Recognition of a Zinc Finger DNA Binding Protein by a Minibinder

A protein surface that mixes lysine and arginine with aromatic rings poses a double problem. A partner must compensate charged groups for the water they lose, and it must also fit nonpolar surface closely against the rings. The site studied here, on a zinc finger DNA binding protein from Cacopsylla melanoneura, spread this mixture across helices, strands and loops. All structures and effects on binding were computed, and none was measured.

Target sequence: MPGDGTTPERNEGSETGAAGVGTRAKTAALTMEQLAQMMVDMEGRLTKVLSKANSATNEKINKLSSAVKDLDKAHKEKFASMEKSHGDRFASLDMKVLANDASLDNINKEFLEMKSQIVELQREVNELKSAQPVMSDGSLSELNTVKEELEDLRQYTRNRNLVIDGIPVRTGENLSALFLRMGQSLGMNIDPNEIEAIHRLPTRNINTNRAPTIVVQVKSRPLRDNFVSAAKKKRFTLENIGQFESCSGNVFVSEHLTPFRSRLFYEARMMRKNHGFKYAWVKSGKIYLKKDDDPGSRSVEIKCMAKIDQLKSGNH

Starting binder sequence: DDDDDDDGGMTLAELRAYSSDYNDAFWDALDELLDSLPEDDPLFQAYFSEDGDGMSPFQLFQALMAR

The two are predicted to dock like this:
Amino acid sequence: MPGDGTTPERNEGSETGAAGVGTRAKTAALTMEQLAQMMVDMEGRLTKVLSKANSATNEKINKLSSAVKDLDKAHKEKFASMEKSHGDRFASLDMKVLANDASLDNINKEFLEMKSQIVELQREVNELKSAQPVMSDGSLSELNTVKEELEDLRQYTRNRNLVIDGIPVRTGENLSALFLRMGQSLGMNIDPNEIEAIHRLPTRNINTNRAPTIVVQVKSRPLRDNFVSAAKKKRFTLENIGQFESCSGNVFVSEHLTPFRSRLFYEARMMRKNHGFKYAWVKSGKIYLKKDDDPGSRSVEIKCMAKIDQLKSGNH
Amino acid sequence: DDDDDDDGGMTLAELRAYSSDYNDAFWDALDELLDSLPEDDPLFQAYFSEDGDGMSPFQLFQALMAR
Repeated sequence: MPGDGTTPERNEGSETGAAGVGTRAKTAALTMEQLAQMMVDMEGRLTKVLSKANSATNEKINKLSSAVKDLDKAHKEKFASMEKSHGDRFASLDMKVLANDASLDNINKEFLEMKSQIVELQREVNELKSAQPVMSDGSLSELNTVKEELEDLRQYTRNRNLVIDGIPVRTGENLSALFLRMGQSLGMNIDPNEIEAIHRLPTRNINTNRAPTIVVQVKSRPLRDNFVSAAKKKRFTLENIGQFESCSGNVFVSEHLTPFRSRLFYEARMMRKNHGFKYAWVKSGKIYLKKDDDPGSRSVEIKCMAKIDQLKSGNH
Repeated sequence: DDDDDDDGGMTLAELRAYSSDYNDAFWDALDELLDSLPEDDPLFQAYFSEDGDGMSPFQLFQALMAR
């Protein structure tokens, strides 16, 4: 459709043909009409340019609108995929938690059965002590074997426990968080689910105690052993624990021994102090003595007082 | 059979590190106090009692120092 502002034709009577000398009247007349026509042509060209610019802008807006729509769709699809992936991961974690809970229930049942067996064995031992006017060598040996097995079982039930001393009580304390921070200070990243129980021991007829003992029971004996070993090597102090960094004082971490083995360890330390032994220690609930650093010198496990007495008598 | 083996659960290097002055100093201080007690002392008997969870070594040390 021909309709652009390029219509160059002048009206009749235009005087533009007489340049300079002979055209003053014609030039004046043509100048006014030429100026009006040039303004109309310019308006037409300007309108066309603006219309093209608007169309180009609208096309860009439509392309941008389409791209935003495509991006929104892509994001919604990615989000749905992520929700499914996270849902599958949570379901997998739930199954692991259920399996761990079932394992804990089985362990608790076995523990209760062992406690019941301990009670029954203790009752039988007491009856044997009461009823026995004359003991044969075979019966005495069997009784001693039962006593040793009973003590081994009592210690076995404590081999997931550790004892922490020297940590002041704070209002609103979270002992589990404290234990995890202690682990971090030792370079151990402890899973919070490893803590089966943690509590402070009550004070008895003792004067004011600012730092009641903490007992920790963990699920894993290797974790317990590693924690105690690391704490002994590190010479653990309050400054090593977050929240207590402004405090001074020693933190003592030890294995949880039965009273019987606590007595044996005391006697083993007396052997070190007074009877020529260089080392006395506890590992995995067992008490050891070692005389010196000689390569031919092996440690001796102390299971009973009779062994202590033997070592004192022979001094070997 | 060598010092790197698990002789009593510890190597010789580990054993030397374990018997550092800090650990031995605490046990030595506690044992000095325990050696001064008669065997019928209530704290001595309570510490070695089989009645439930007894004192830790540190609680015993604090109780003896408070006397």

The binder had 67 residues, and every residue numbered higher than that belongs to the target. In the starting model, the binder's acidic N-terminal loop and first helix lay along the target strands bearing Trp281 and Lys290. Its second and third helices met the target helix bearing Tyr266, and its fourth reached Asp165. Each round altered the best design so far, called the incumbent.

Round 1. The binder bearing Asp35Glu/Asp53Glu was predicted to engage the target more tightly than the starting design did, and it became the incumbent. In the second helix, Glu35 kept the salt bridge to target Lys273, exchanged a hydrogen bond to Tyr266 for one to Asn274, and rested against Met270. Loop residue 53 traded a backbone hydrogen bond with Arg204 for a salt bridge to Arg158 and contact with Pro259. Longer reach at the same charge probably helped, though neither change was tested alone.

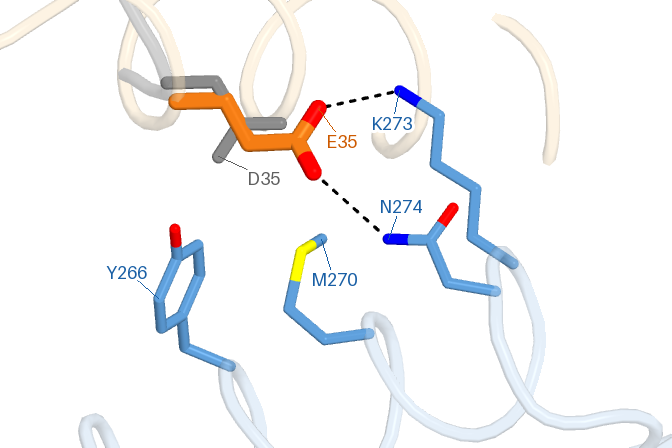
Asp35Glu is shown with the old side chain in gray, the new one in orange, and target Tyr266, Met270, Lys273 and Asn274 in blue. In every panel, a dashed line is a polar contact in that particular model; the text follows the consensus of the predictions, so the two can differ.

Round 2. With Glu14Trp, affinity was expected to decrease, and the incumbent stood. Glu14, in the first helix, had only grazed target Lys233. The tryptophan formed a hydrogen bond to Ser229, while binder Gly8 lost its backbone hydrogen bond to Trp281. New contacts, including some by binder Met10 and Asn23, apparently did not repay the cost of replacing an acid with a bulky ring near a lysine.

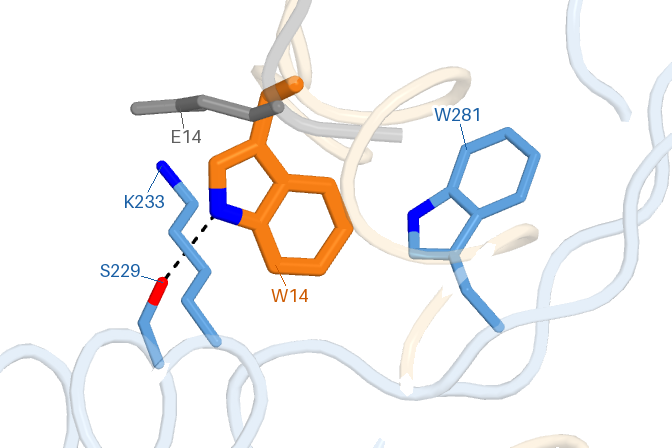
Glu14Trp is shown with target Ser229, Lys233 and Trp281.

Round 3. Asp7Lys/Glu14Lys/Asn23Glu/Glu50Gln was an affinity-reducing combination in the modelled complex and was set aside. Loop residue Asp7 had paired with target Lys290 and hydrogen-bonded to Ser299, whereas neither new lysine found a lasting partner. Gln50 gave up the salt bridge to Arg154, although Glu23 gained one to Lys232. A more positive binder plausibly suited this basic surface less well.

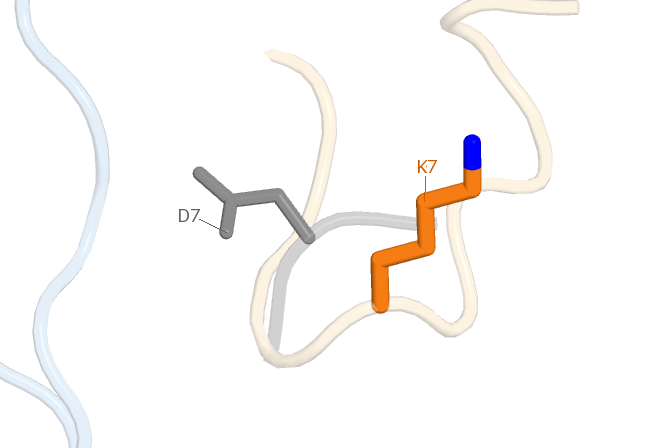
Asp7Lys is shown with the old binder laid onto the new pose and no target residue near enough to draw.

Round 4. Variant Asp7Phe/Ser19Met had lower predicted affinity than the incumbent and was discarded. Met19, in the loop after the first helix, spread over target Tyr279, Ala280 and Trp281, where serine had only brushed Tyr279. Phe7, however, kept none of the aspartate's contacts. The polar loss may have outweighed the nonpolar gain.

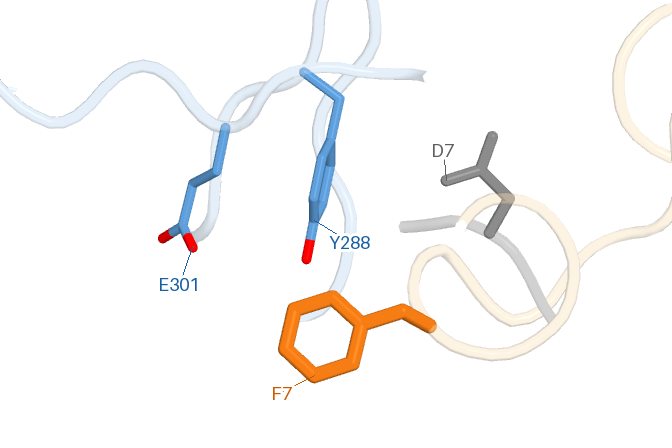
Asp7Phe is shown with target Tyr288 and Glu301, the old binder overlaid on the new pose.

Round 5. Taken together, Asp5Glu/Asn23Gln/Gly54Asp/Ala63Glu appeared to favor binding in the model, and all four changes were carried forward. Glu5 reached a salt bridge with target Arg298 that aspartate had not made. Loop residue 54, previously just touching Leu201, now hydrogen-bonded to His256. Gln23 lost a hydrogen bond to the Lys232 backbone, and Glu63 skimmed Arg204 and Asn205. The new polar pairings were a likely source of the gain, but their shares could not be separated.

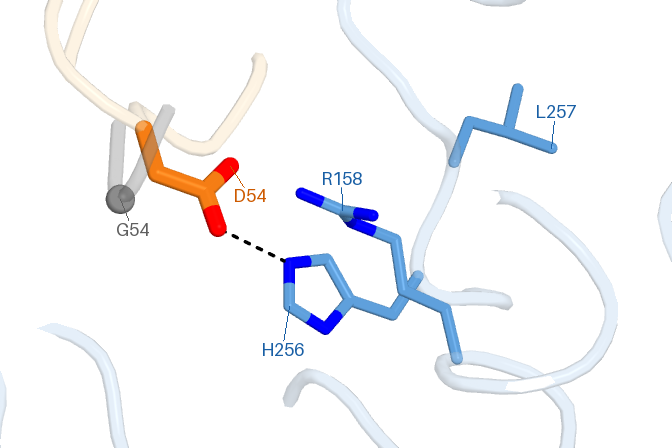
Gly54Asp is shown with target Arg158, His256 and Leu257.

Round 6. The binder bearing Met10Lys/Asp28Tyr was predicted to hold the target less tightly than the incumbent did and was dropped. Lys10 lay against target Trp281, as methionine had. In the second helix, Tyr28 forfeited the salt bridge to Arg272 and found no replacement. That was the more visible cost, although the added charge at position 10 may have contributed.

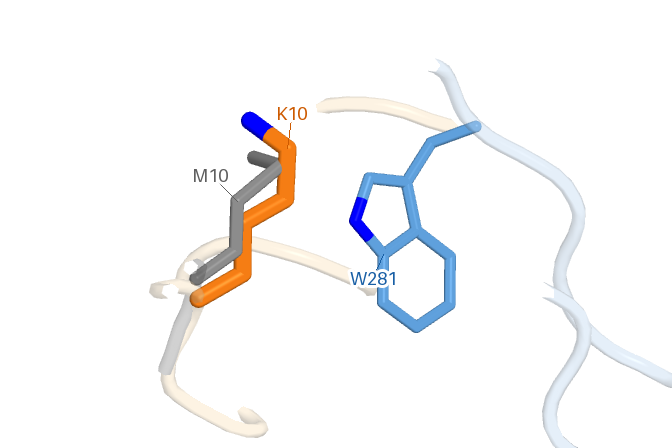
Met10Lys is shown with target Trp281, the old binder overlaid on the new pose.

Round 7. With Asp6Asn/Glu35Leu/Tyr47Gln/Glu50Asp, affinity was expected to fall, so the incumbent remained. Leu35 still touched target Met270 and Lys273 but could not reproduce glutamate's salt bridge or its hydrogen bond to Asn274. Asn6 lost a backbone hydrogen bond to Arg298, and Gln47 met Ser262 more lightly than tyrosine had. New salt bridges from Asp50 to Arg154 and from Glu32 to Lys273 seemingly did not compensate.

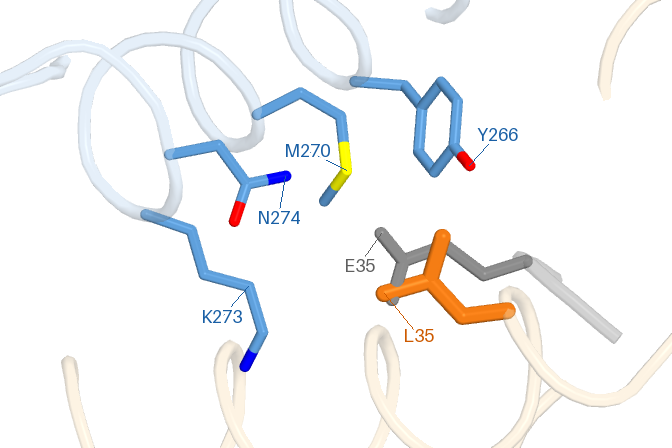
Glu35Leu is shown with target Tyr266, Met270, Lys273 and Asn274.

Round 8. Met10Ile/Leu30Gln/Phe48Tyr/Ser49Val was computed to be strongly affinity-reducing and was rejected. The binder could no longer be placed reliably, so its new contacts were unknown. In the incumbent, Phe48 of the third helix had nestled against target Ser262, Arg263 and Tyr266, and Met10 against Trp281, while Leu30 and Ser49 were peripheral. An added hydroxyl may have fitted poorly at position 48, but the other changes could equally have disturbed the binder's shape.

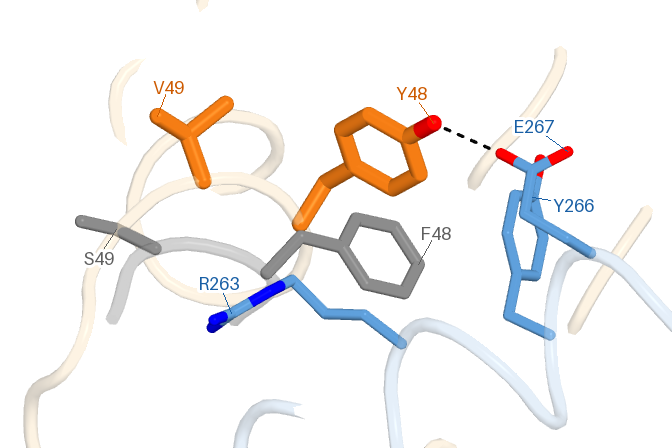
Phe48Tyr and Ser49Val are shown with target Arg263, Tyr266 and Glu267, the old binder overlaid on the new pose.

Round 9. Variant Asp7Phe/Ser19Asn had lower computed affinity than the incumbent and was not kept. Phe7 leaned on target Lys290, but the aspartate's salt bridges to Lys290 and Arg298 and its hydrogen bonds to Ser299 were gone. Asn19 gained contact with Tyr279. A ring against the lysine seemed a poor substitute for charge pairing.

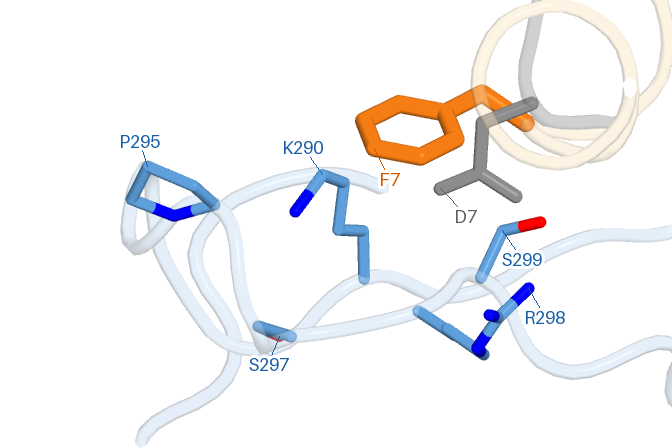
Asp7Phe is shown with target Lys290, Pro295, Ser297, Arg298 and Ser299.

Round 10. Taken as a pair, Tyr22Asp/Asp54Gly appeared to disfavor binding in the model, leaving the incumbent in place. Tyr22, in the second helix, had covered target Arg235, Asn250 and Phe252, whereas aspartate scarcely reached Arg235 despite its complementary charge. Restoring Gly54 removed the hydrogen bond to His256. Either loss could have accounted for the result.

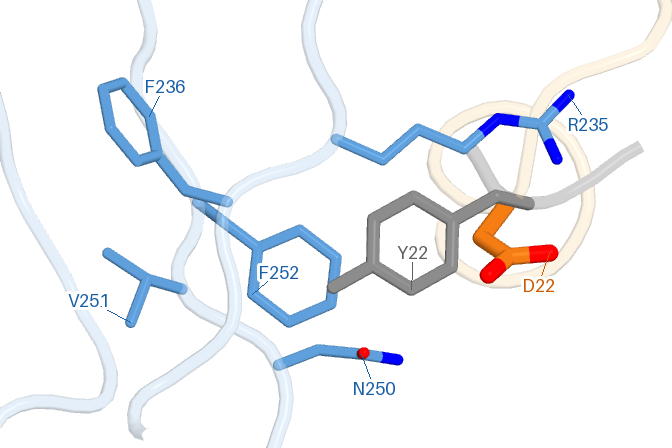
Tyr22Asp is shown with target Arg235, Phe236, Asn250, Val251 and Phe252.

Round 11. The binder bearing Thr11Ser/Ser19Ala/Gly52Ser/Pro57Ala was predicted to engage less tightly than the incumbent and was set aside. None of these positions held a persistent target contact before or after, so their own contacts offered no explanation. Elsewhere, binder Glu50 approached the like charge of target Glu151, and Gly8 lost its hydrogen bond to Trp281. Replacing glycine and proline may have shifted the backbone.

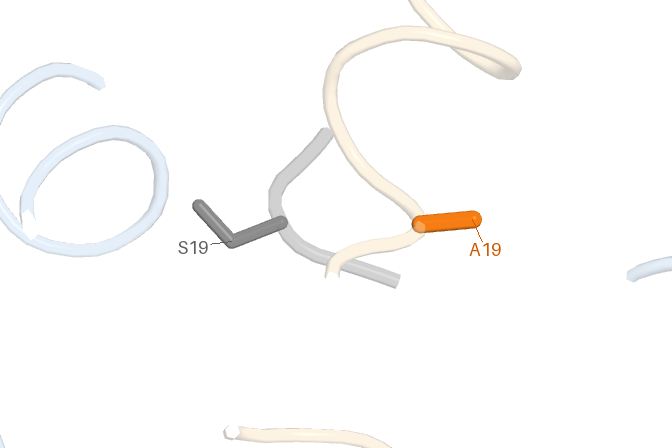
Ser19Ala is shown with the old binder laid onto the new pose and no target residue near enough to draw.

Round 12. With Ser19Gln/Asp31Lys, affinity was expected to decrease sharply, and the variant was rejected. No dependable bound arrangement emerged. Ser19 had lacked a steady partner, but Asp31, in the second helix, had paired with target Arg269 while lying against Tyr266 and Met270. Charge reversal beside that arginine was the likelier cause, though it was not isolated.

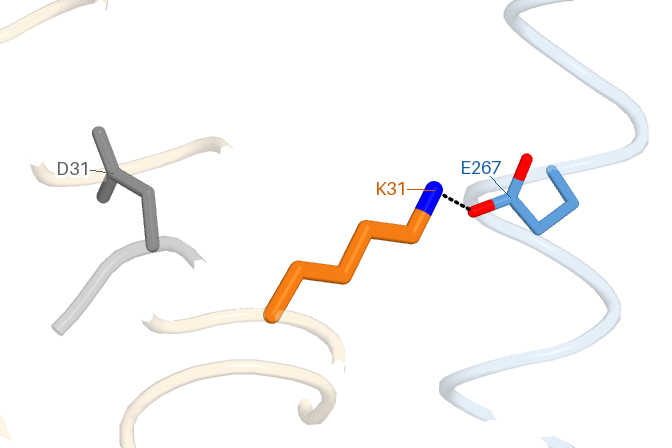
Asp31Lys is shown with target Glu267, the old binder overlaid on the new pose.

Round 13. Gly8Leu was an affinity-reducing change in the modelled complex, and the incumbent stood. Leucine gained contact with target Tyr288, but the backbone hydrogen bond to Trp281 disappeared. A large side chain may have been hard to accommodate in this part of the N-terminal loop.

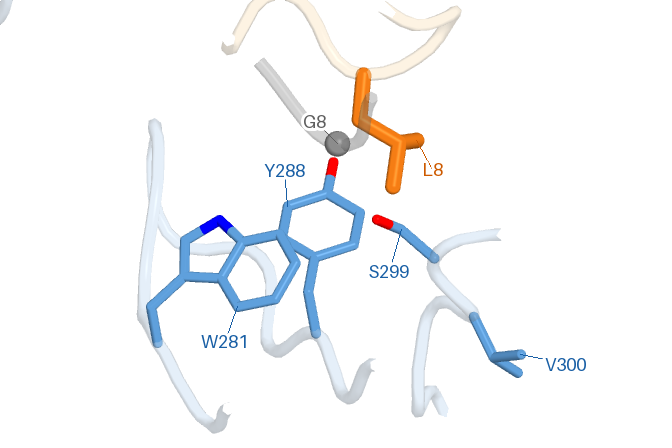
Gly8Leu is shown with target Trp281, Tyr288, Ser299 and Val300.

Round 14. Variant Ser19Met had higher predicted affinity than the incumbent and replaced it. Where serine had made no lasting contact, methionine lay across target Tyr279 and Trp281, its flexible, polarizable side chain probably suiting the rings. Binder Tyr18 also gained a hydrogen bond to the Val282 backbone. The Gly8 hydrogen bond to Trp281 was lost here too, so it was evidently dispensable. In hindsight, Asp7Phe was the likely liability in round 4, although the backgrounds differed.

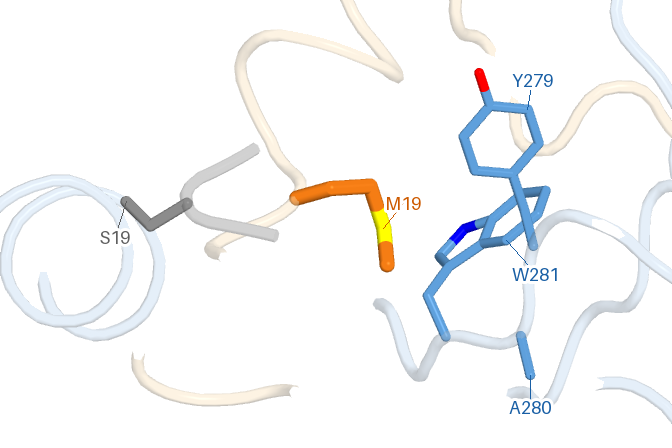
Ser19Met is shown with target Tyr279, Ala280 and Trp281, the old binder overlaid on the new pose.

Round 15. Taken together, Asp6Phe/Phe48Leu appeared to disfavor binding in the model and went no further. Position 6 exchanged a backbone hydrogen bond to target Ser299 for contact with Trp281. Leu48 retained Arg263 and Tyr266 but no longer reached Ser262, and binder Asp31 slipped from Tyr266. Leucine may have covered this helix less completely than the ring, and the lost acid at position 6 may also have mattered.

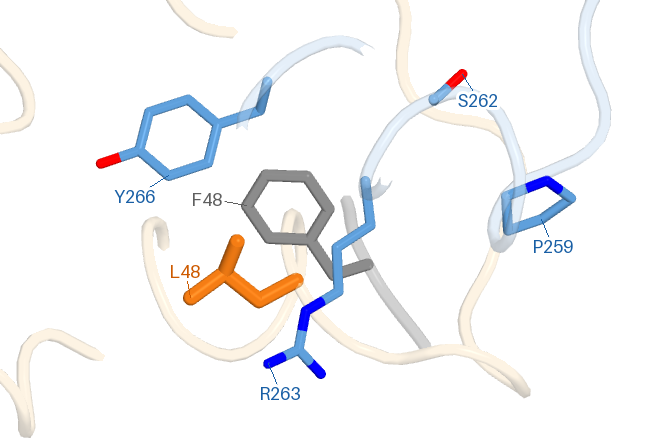
Phe48Leu is shown with target Pro259, Ser262, Arg263 and Tyr266.

Round 16. The binder bearing Gly8Ala/Ser36Gln was predicted to engage the target more tightly and became the incumbent. Gly8 by then made only glancing contacts, and alanine settled against target Tyr288. Position 36, in the second helix, had no steady target contact in either form. A methyl group perhaps fitted where leucine had been too large, but the background had changed since round 13, and glutamine may have helped by stabilizing its helix.

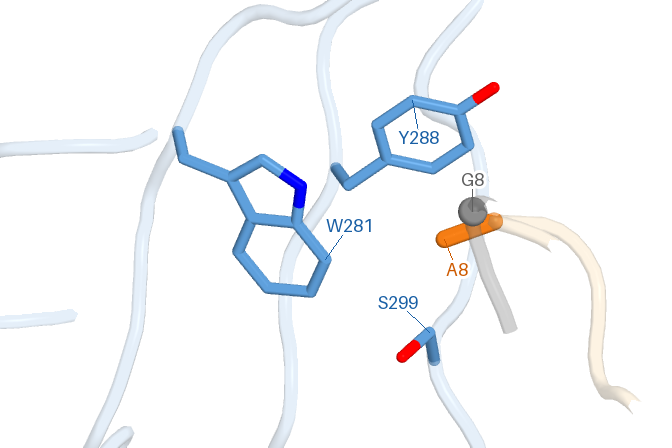
Gly8Ala is shown with target Trp281, Tyr288 and Ser299.

Round 17. With Asp7Phe/Trp27Tyr, affinity was expected to decrease, and the incumbent was retained. Asp7 had lain along target Tyr288 and Ser299 through Glu301, hydrogen-bonding to the Glu301 backbone, whereas Phe7 touched only Lys290. In the second helix, Tyr27 kept Phe265 and Arg269 but did not extend to Phe252 as the larger indole had. Both losses plausibly contributed.

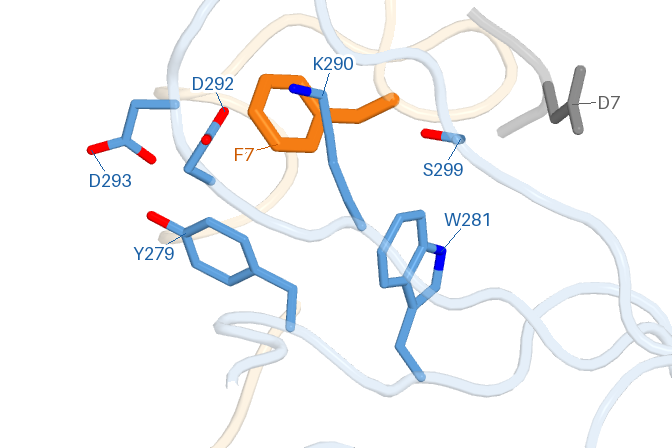
Asp7Phe is shown with target Tyr279, Trp281, Lys290, Asp292, Asp293 and Ser299, the old binder overlaid on the new pose.

The best design was that of round 16, which carried Asp5Glu/Gly8Ala/Ser19Met/Asn23Gln/Asp35Glu/Ser36Gln/Asp53Glu/Gly54Asp/Ala63Glu. It was predicted to bind far better than the starting design, with a confidently modelled interface. Some contacts had shifted along the way: Glu53 and Glu63 now both paired with target Arg204, while the earlier pairings of Glu5 and Asp54 were no longer evident.

Final binder sequence: DDDDEDDAGMTLAELRAYMSDYQDAFWDALDELLEQLPEDDPLFQAYFSEDGEDMSPFQLFQELMAR

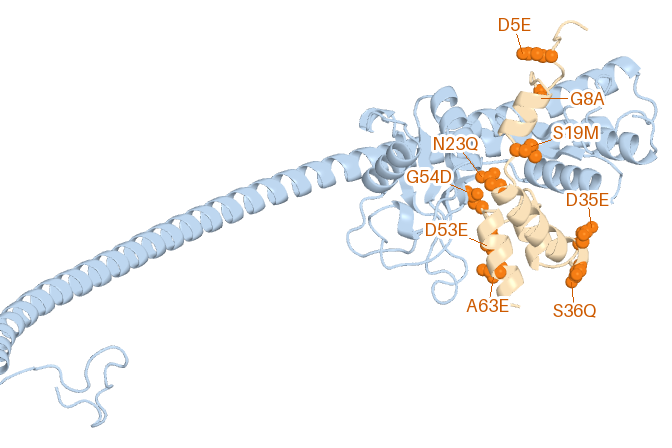
The final complex is shown with the target in pale blue, the binder in pale orange, and side chains that differ from the start as orange spheres.

The predictions favored a binder that met this target's positive charges with acids. Asp28, Asp31 and Glu35 in the second helix faced target Arg272, Arg269 and Lys273, respectively, and Asp7 supplied polar contacts to the strand around Ser299. Alongside the acids, the predictions favored broad aromatic side chains: Tyr22 against Arg235, Trp27 between Phe252 and Phe265, and Phe48 against Arg263 and Tyr266. Near Trp281 and Tyr288, they favored a flexible nonpolar residue at binder position 19 and a small one at position 8.

The predictions argued against lysine or hydrophobic replacements for the interfacial acids, smaller replacements for those aromatic residues, and bulky substitutions such as Gly8Leu and Glu14Trp. Only these last two and Ser19Met were tested singly, so the other preferences rested on combined changes and their modelled contacts.